User: The target is a Complex 1 LYR protein domain-containing protein from Percomorphaceae, possibly just one domain of it, and the binder is an antibody Fv.

Target: MASPLRGEVIRLYKNLLYLGREYPQGSAYFRERLKSAFMKHKDVTDPEKIKKLVARGNFVIKELEALYFLRKYRAIKKRYYEPEK

Starting design: VH: DVQLQESGPSLVKPSQTLSLTCSVTGDSIDNDSWSWIRKFPGNRLEYMGYVLNFGITYYNPSLKSRISITRDTSKNQYYLDLNSVTTEDTATYYCANLRLNYWGQGTLVTVSA VL: DIVLTQSPATLSVTPGNSVSLSCRASQSVDDSLHWYQQKSHESPRLLIKYASELESGIPSRFRGRGRGTRFRLSINSVETEDFGMYFCQQDDRGRFTFGGGTKLEIK

This is the structural model for those sequences.
């Protein structure tokens, strides 16, 4: 991988591992699937293909956050920060 | 505009595998995550499972190891396989995105001898 | 797993009157509760997301309320197009379940 994109890929992998700890099908399952997905694409060197793969991984982060992290944020936001109608 | 369309057989024999395809148009399947839902006779809905990007799945525990959801970016499709069907699997099957705000029209699958 | 219990199973109403549909969760789902309408021969349609947020394109006569384990969907001045099935659905922690549904029918 190109040097700047390698850092992004590593950060993506670490963020996904962190979010996968509470995955509904279990953290061991998520880690195995994540490792498999990264190994499947380990030989991709085209920077544009790598950028697309990183974008897909970042989308998974957003979906996981929406499924279980942002519900806490939405509750706090409604209670303390957003005015009621 | 995202559109989803289910396709596959309308009749499946018991013990066989039910295989359905969802064709997605209007956006790439890489830009969302994708669900299968079914409606039984008597109007009961059951959430079956989803597939995230990179093939990471969640399956309803009631379907245990009978279910498989897969995807193919090159065809812009995702798939349902349900193994070892019985007459209790007769239902209308829907594809939808993860948040269930885009739905296909549904396809009735009858399981009968 | 989280069980969603909808009541009543069937609700008969004269158009123009208002109704309220109930959904109870077996444990807290915070605000991760959504409402769907399904008319005969149609796919489900999202009405309300996150307990109280009206989906784009849904008439303002629909209103959702609740948090935790108790939720209601209200329809002010029911119209003939509103008859059909109504489902609640939760996705707390990425585990999706549906309620058993309420049939709204003409009285």
């Amino acid at each position: 991988m190109a040097s700047p994109l390698r850092g992004e890929v590593i950060r993506l992998y670490k963020n996904l591992l962190y979010l996968g700890r509470e995955y509904p099908q279990g953290s061991a399952y998520f880690r195995e699937r994540l490792k498999s997905a990264f190994m499947k694409h380990k030989d991709v060197t085209d920077p544009e293909k790598i950028k697309k793969l990183v974008a897909r991984g970042n989308f998974v982060i957003k979906e996981l956050e929406a499924l279980y992290f942002l519900r806490k944020y939405r509750a706090i936001k409604k209670r303390y920060y957003e005015p009621e109608k | 505009d995202v559109q989803l369309q289910e396709s596959g057989p309308s009749l499946v024999k018991p013990s066989q595998t039910l295989s359905l395809t969802c064709s997605v148009t209007g956006d790439s399947i890489d830009n969302d995550s994708w669900s299968w839902i079914r409606k039984f006779p008597g109007n009961r809905l059951e959430y079956m499972g989803y597939v995230l990007n990179f093939g990471i799945t969640y399956y309803n525990p009631s379907l245990k190891s009978r279910i498989s959801i897969t995807r193919d970016t090159s065809k812009n499709q995702y798939y349902l396989d349900l193994n070892s069907v019985t007459t209790e699997d007769t239902a209308t099957y829907y594809c939808a995105n993860l948040r269930l705000n885009y739905w296909g029209q549904g396809t009735l699958v009858t399981v009968s001898a | 797993d989280i069980v969603l219990t909808q009541s009543p199973a069937t609700l008969s109403v004269t158009p123009g009157n208002s109704v309220s549909l109930s959904c109870r969760a077996s444990q807290s789902v915070d605000d991760s509760l959504h409402w769907y309408q399904q008319k005969s021969h149609e796919s489900p349609r999202l009405l309300i997301k996150y307990a109280s947020e009206l989906e784009s394109g849904i008439p303002s006569r629909f209103r959702g309320r609740g948090r935790g384990t108790r939720f209601r969907l209200s329809i002010n001045s029911v119209e003939t197009e509103d008859f059909g099935m109504y489902f609640c659905q939760q996705d707390d922690r990425g585990r999706f379940t549906f309620g058993g549904g309420t049939k709204l029918e003409i009285k």

How does this design sit on the target?

Reply: Both the structures and the shifts in binding described here come from computation, not measurement. Numbering runs sequentially along each chain, without an antibody scheme.

The heavy-chain CDR-H2 loop lies along the target's Tyr23, Pro24, Gln25, Tyr29 and Phe30, and sets its Phe54 against Ala37, Leu53 and Arg56. Heavy-chain Asp30 forms a salt bridge with that arginine. Both CDR3 loops meet the target's Leu67, while light-chain Asp92 and Asp31 pair with its Arg71 and Arg74, respectively.

User: What happens with heavy-chain Y59V and light-chain D31L?

Reply: Predicted affinity is higher, and this variant becomes the parent sequence. Heavy-chain position 59 hydrogen-bonds to the target's Gln25 through its backbone, so valine keeps the bond. Light-chain Leu31, in CDR-L1, gives up the salt bridge to target Arg74 and finds no lasting partner. These contacts don't explain the gain, and neither change can be credited alone.

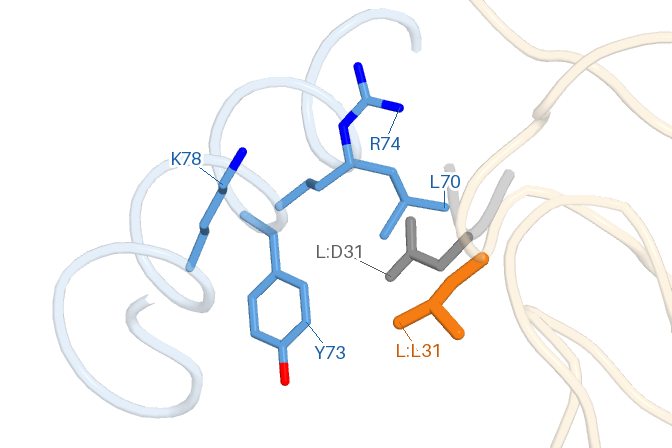
Light-chain D31L near target Leu70, Tyr73, Arg74 and Lys78, with the old side chain gray, the new one orange and target residues blue. Dashes in these pictures mark polar contacts in a single prediction; the description keeps to bonds found in a majority of the models.

User: And heavy-chain D32Y with light-chain D30Y?

Reply: The variant scores far below the parent sequence and cannot be placed reliably on the target. Heavy-chain Asp32, in CDR-H1, sits near the like-charged target Glu63, and light-chain Asp30 has no stable contact in the parent sequence. One or both tyrosines may be too bulky.

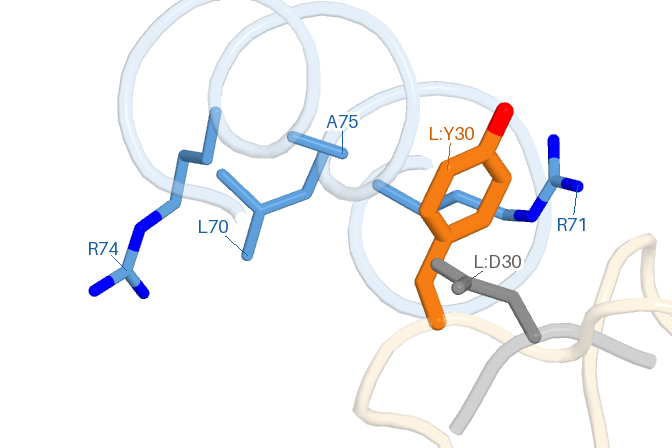
Light-chain D30Y near target Leu70, Arg71, Arg74 and Ala75.

User: What does heavy-chain G55D do?

Reply: It is predicted to strengthen binding and is carried forward. Glycine and aspartate at this CDR-H2 position both only graze the target's Tyr29 and Arg33. A negative charge near Arg33 may help from a distance, though no salt bridge appears.

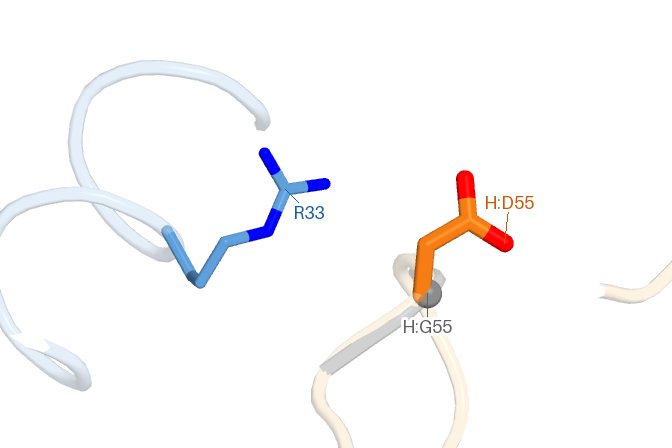
Heavy-chain G55D beside target Arg33.

User: How about light-chain D92Y?

Reply: The modelled interface improves, giving a new parent sequence. This CDR-L3 residue loses its salt bridge to target Arg71, and the tyrosine merely brushes Leu67. However, light-chain Asp30, Leu31 and Tyr50 now rest against the target's Phe69. The benefit may therefore be indirect, with the light chain settling onto a hydrophobic surface.

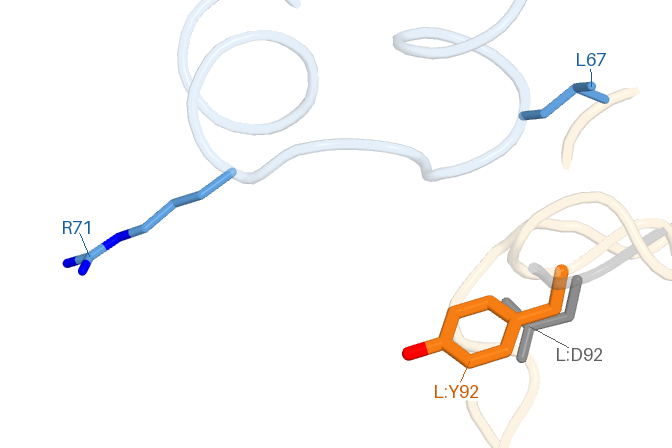
Light-chain D92Y near target Leu67 and Arg71.

User: What comes of heavy-chain S33A/I56P?

Reply: Predicted affinity is much lower. Alanine cannot make Ser33's hydrogen bond to target Glu63. Ile56 lies against the target's Tyr23 and Phe30, whereas proline keeps Phe30, meets Arg33 and loses Tyr23. Heavy-chain Phe54 also shifts from target Leu53 toward Leu16 and Val60. Proline's constrained backbone may distort CDR-H2, but either change could be responsible.

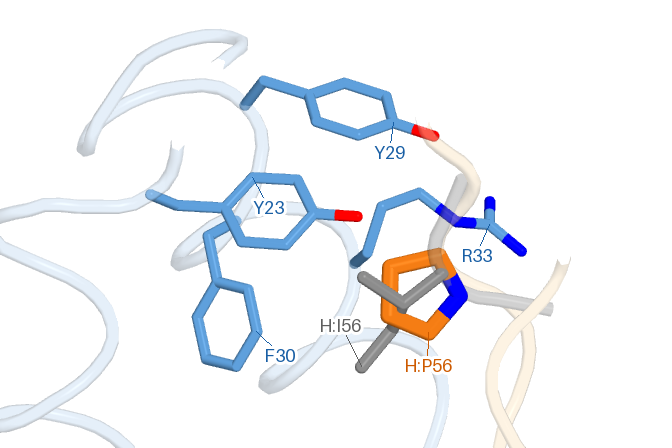
Heavy-chain I56P among target Tyr23, Tyr29, Phe30 and Arg33.

User: And heavy-chain D32E?

Reply: It scores about level with the parent sequence, which stays. The longer side chain only skims the target's Phe59 and Glu63, apparently easing the close approach of like charges. Elsewhere, a salt bridge that light-chain Asp30 makes with target Arg74 in the parent sequence disappears, so small effects may cancel.

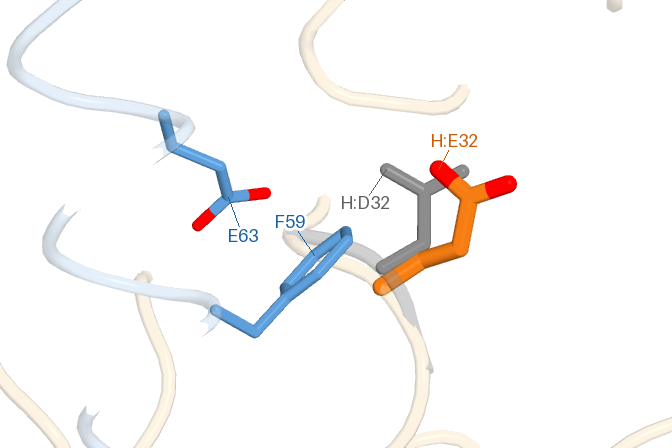
Heavy-chain D32E near target Phe59 and Glu63.

User: What about heavy-chain F54V/L98I together with light-chain Y50F/S52H?

Reply: The predicted effect is strongly negative, and no trustworthy binding mode emerges. In the parent sequence, heavy-chain Phe54 nestles among target Ala37, Leu53, Arg56 and Gly57, and heavy-chain Leu98 lies against Glu63. Light-chain Tyr50 meets target Phe69, while Ser52 has no consistent partner. Valine could leave the phenylalanine's pocket underfilled, though that change is not isolated.

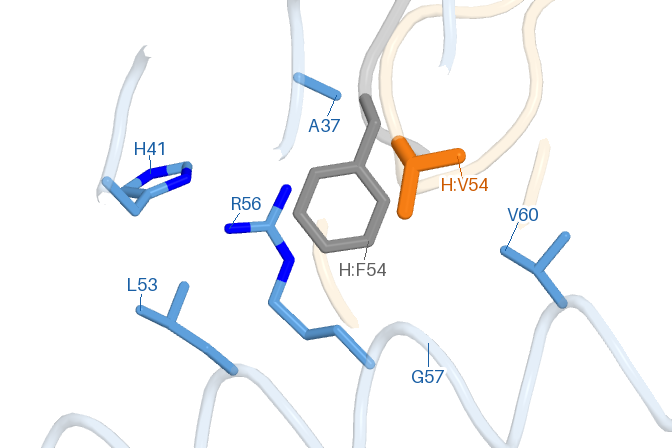
Heavy-chain F54V among target Ala37, His41, Leu53, Arg56, Gly57 and Val60.

User: How does light-chain D30S fare?

Reply: Predicted affinity is essentially unchanged, so the aspartate remains. It touches the target's Phe69 and pairs with Arg74, while serine keeps only a glancing contact with Phe69. That salt bridge seems to contribute little, as is common where water competes for the charges.

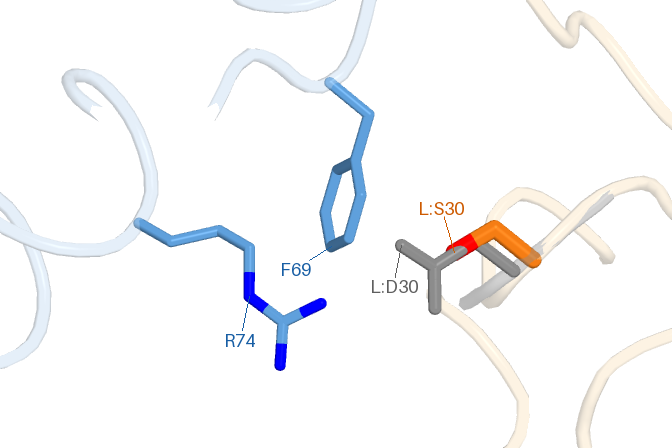
Light-chain D30S near target Phe69 and Arg74.

User: And light-chain R95S?

Reply: This is predicted to weaken binding. Arg95 reaches from CDR-L3 to lie against the target's Pro24 and hydrogen-bond to its backbone. Serine does neither, probably because it is too short, and light-chain Asp30 also slips off target Phe69.

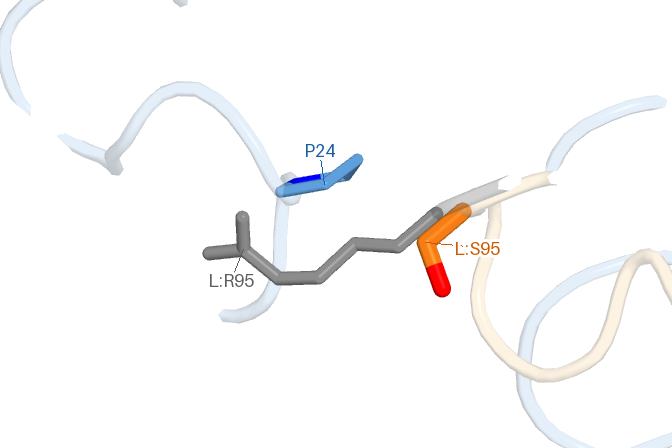
Light-chain R95S beside target Pro24.

User: What does heavy-chain D55A give?

Reply: The modelled interface deteriorates. Alanine, like aspartate, hardly meets target Tyr29 and Arg33. Heavy-chain Phe54 gains a backbone hydrogen bond to Arg33 but leaves Leu53, and heavy-chain Asp30 loses its packing against Arg56. Aspartate outperforming both glycine and alanine fits the idea that its charge helps.

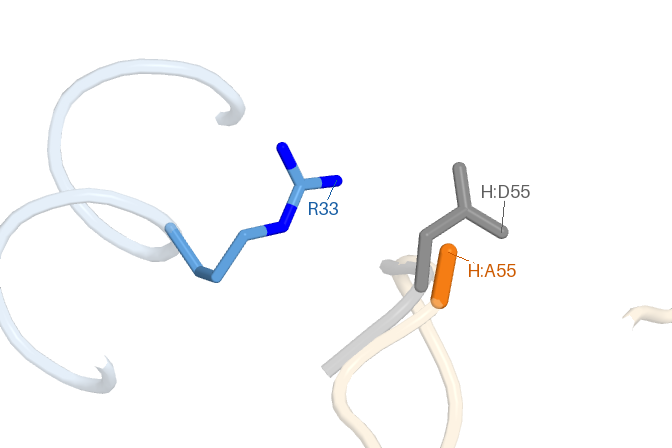
Heavy-chain D55A beside target Arg33.

User: What happens with heavy-chain S33H?

Reply: The predicted effect is roughly neutral, and the change is not kept. Histidine trades serine's hydrogen bond to target Glu63 for packing against Phe59, Val60 and Glu63, while heavy-chain Arg99 gains a salt bridge to that glutamate. The position appears to accept either way of engaging this patch.

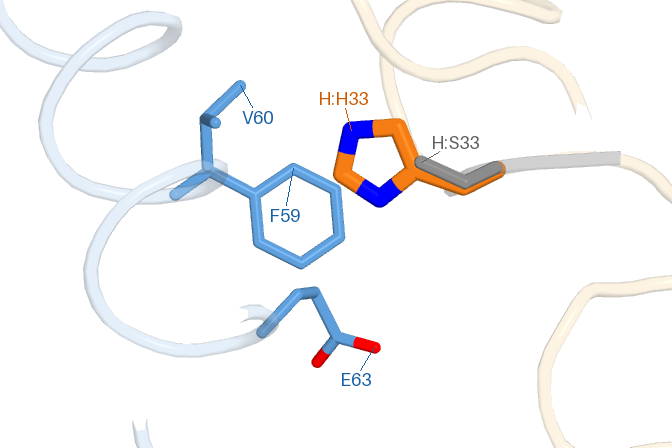
Heavy-chain S33H beside target Phe59, Val60 and Glu63.

User: How about heavy-chain Y58R with light-chain S52Q?

Reply: The pair scores far below the parent sequence. Arginine still touches the target's Pro24, as Tyr58 does, and adds Gln25, but heavy-chain Val59 loses its backbone bond to Gln25. Packing on target Leu53 and Phe69 also diminishes. Light-chain position 52 has no firm contact either way, making the tyrosine's loss the likelier cause, though unproven.

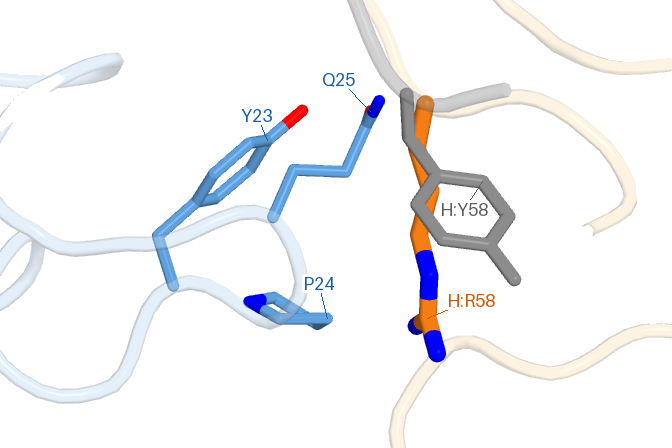
Heavy-chain Y58R near target Tyr23, Pro24 and Gln25.

User: And heavy-chain D32E/S33N/T57S/V59Y?

Reply: Predicted affinity is higher, and this becomes the parent sequence. Glu32 remains near target Glu63, and Asn33 preserves the hydrogen bond to it. Ser57 keeps the backbone bonds to target Tyr23 and Tyr29 but drops threonine's side-chain bond to Tyr29. The restored Tyr59 still holds Gln25 through its backbone.

Nearby, heavy-chain Tyr50 and Leu52 close onto target Tyr23, and heavy-chain Asp55 gains a backbone bond to Arg33. A snugger CDR-H2 may explain the result, without any single change earning the credit.

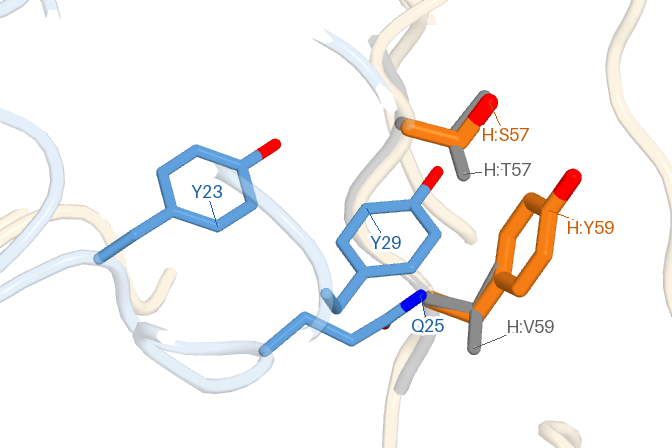
Heavy-chain T57S/V59Y along target Tyr23, Gln25 and Tyr29.

User: What about heavy-chain I56L with light-chain S32D?

Reply: Together they are predicted to weaken binding greatly. Leucine keeps isoleucine's contacts with target Phe30 and Arg33 but loses Tyr23, as does heavy-chain Leu52. Light-chain Asp32 presses on target Phe69, which serine only brushes. Either the altered branching or a charge against an aromatic ring could be costly.

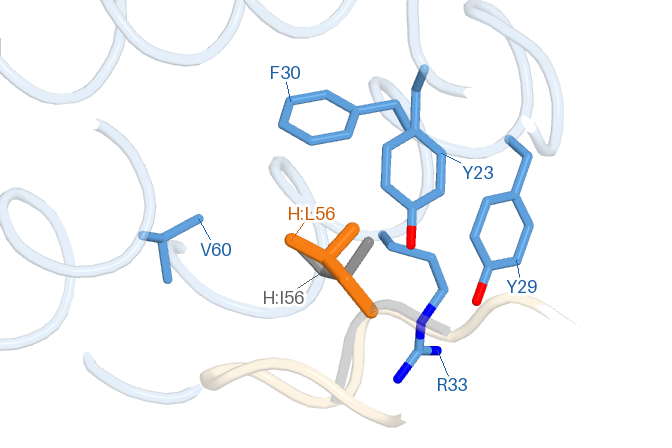
Heavy-chain I56L among target Tyr23, Tyr29, Phe30 and Arg33.

User: And heavy-chain Y58N?

Reply: The modelled interface deteriorates sharply. Asparagine still reaches the target's Pro24, but light-chain Arg95 stops packing there and heavy-chain Tyr50 leaves target Tyr23. Aromatic rings stack well against proline, and this single change suggests that Tyr58 also supports the neighbouring contacts.

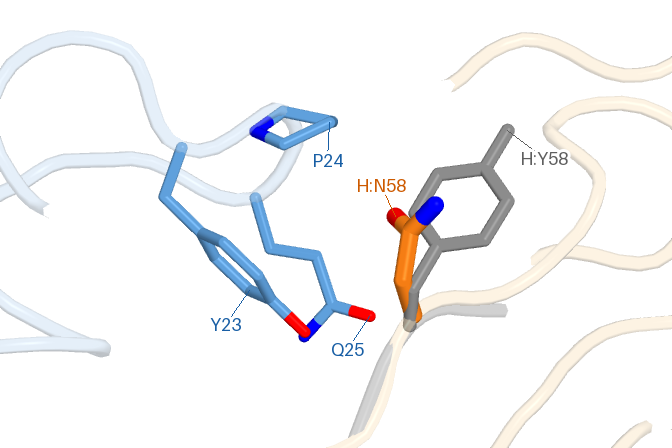
Heavy-chain Y58N near target Tyr23, Pro24 and Gln25.

User: What does heavy-chain D30W/Y58M do?

Reply: Its predicted effect is negative. Tryptophan lies against the target's Lys52 and Arg56 but forfeits aspartate's salt bridge. Methionine touches target Pro24 and Gln25, and heavy-chain Asn33 loses its bond to Glu63. The drop is smaller than with Y58N, perhaps because methionine retains some hydrophobic bulk, but the accompanying change clouds the comparison.

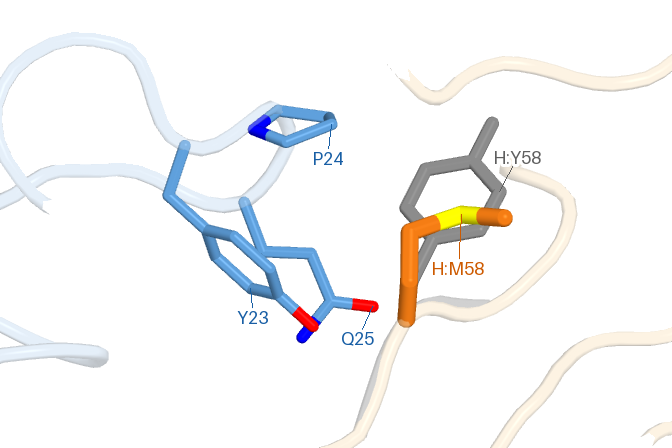
Heavy-chain Y58M near target Tyr23, Pro24 and Gln25.

User: How does heavy-chain F54Y fare with light-chain Y50T?

Reply: It scores below the parent sequence. Tyr54 keeps target Ala37 and Gly57, trades His41 and Arg56 for Leu16, Leu34 and Phe38, and hydrogen-bonds to the backbone of Leu53 and Gly57. Meanwhile, heavy-chain Leu52 leaves target Tyr23, and heavy-chain Ile56 leaves Arg33. Light-chain position 50 makes only faint contacts with either residue. The repositioned ring may strain CDR-H2, though Y50T could also contribute.

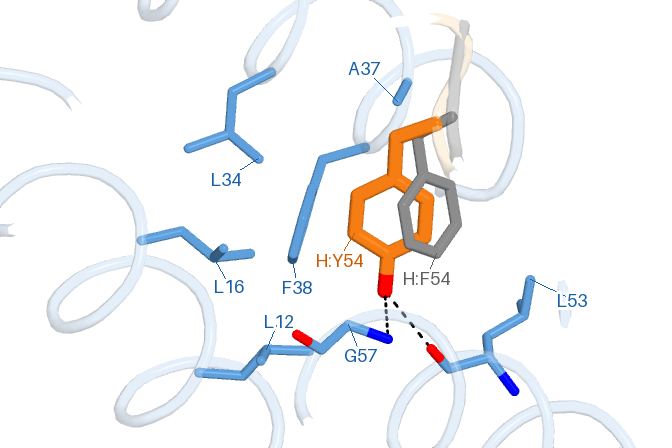
Heavy-chain F54Y among target Leu16, Leu34, Ala37, Phe38, Leu53 and Gly57.

User: Which design is best overall?

Reply: The parent sequence carrying heavy-chain D32E/S33N/G55D/T57S and light-chain D31L/D92Y, with heavy-chain position 59 back at tyrosine. Its predicted affinity is far higher than the starting design's, and its interface is modelled with confidence.

Final design: VH: DVQLQESGPSLVKPSQTLSLTCSVTGDSIDNENWSWIRKFPGNRLEYMGYVLNFDISYYNPSLKSRISITRDTSKNQYYLDLNSVTTEDTATYYCANLRLNYWGQGTLVTVSA VL: DIVLTQSPATLSVTPGNSVSLSCRASQSVDLSLHWYQQKSHESPRLLIKYASELESGIPSRFRGRGRGTRFRLSINSVETEDFGMYFCQQDYRGRFTFGGGTKLEIK

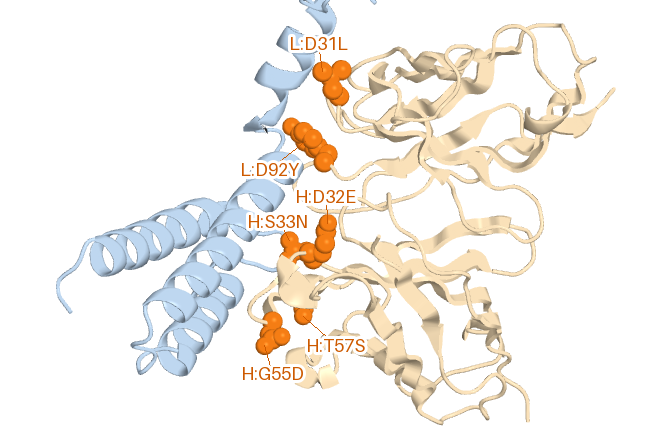
The whole final complex, with the target pale blue, the binder pale orange and side chains that differ from the start as orange spheres.

User: What does this target want from a binder?

Reply: The predictions favor an interface carried by heavy-chain CDR-H2, with aromatic Tyr58 on the target's Pro24 and acidic Asp55 near Arg33. They also favor keeping Ile56 against target Tyr23 and Phe30, and Phe54 between Ala37 and Gly57, although these are only replaced alongside other changes. Heavy-chain positions 57 and 59 bond through the backbone and allow some variety. Heavy-chain position 33 takes serine, asparagine or histidine facing target Glu63, and heavy-chain Asp30 suits Arg56.

On the light-chain side, they favor the long reach of Arg95 to target Pro24, tyrosine at position 92, and packing around target Leu67 and Phe69. Salt bridges to target Arg71 and Arg74 appear dispensable.

The predictions argue against shortening light-chain Arg95, removing the charge of heavy-chain Asp55 or giving up the ring of heavy-chain Tyr58. More tentatively, they discourage reshaping heavy-chain Phe54 or Ile56, even conservatively, and placing tyrosines at both heavy-chain 32 and light-chain 30.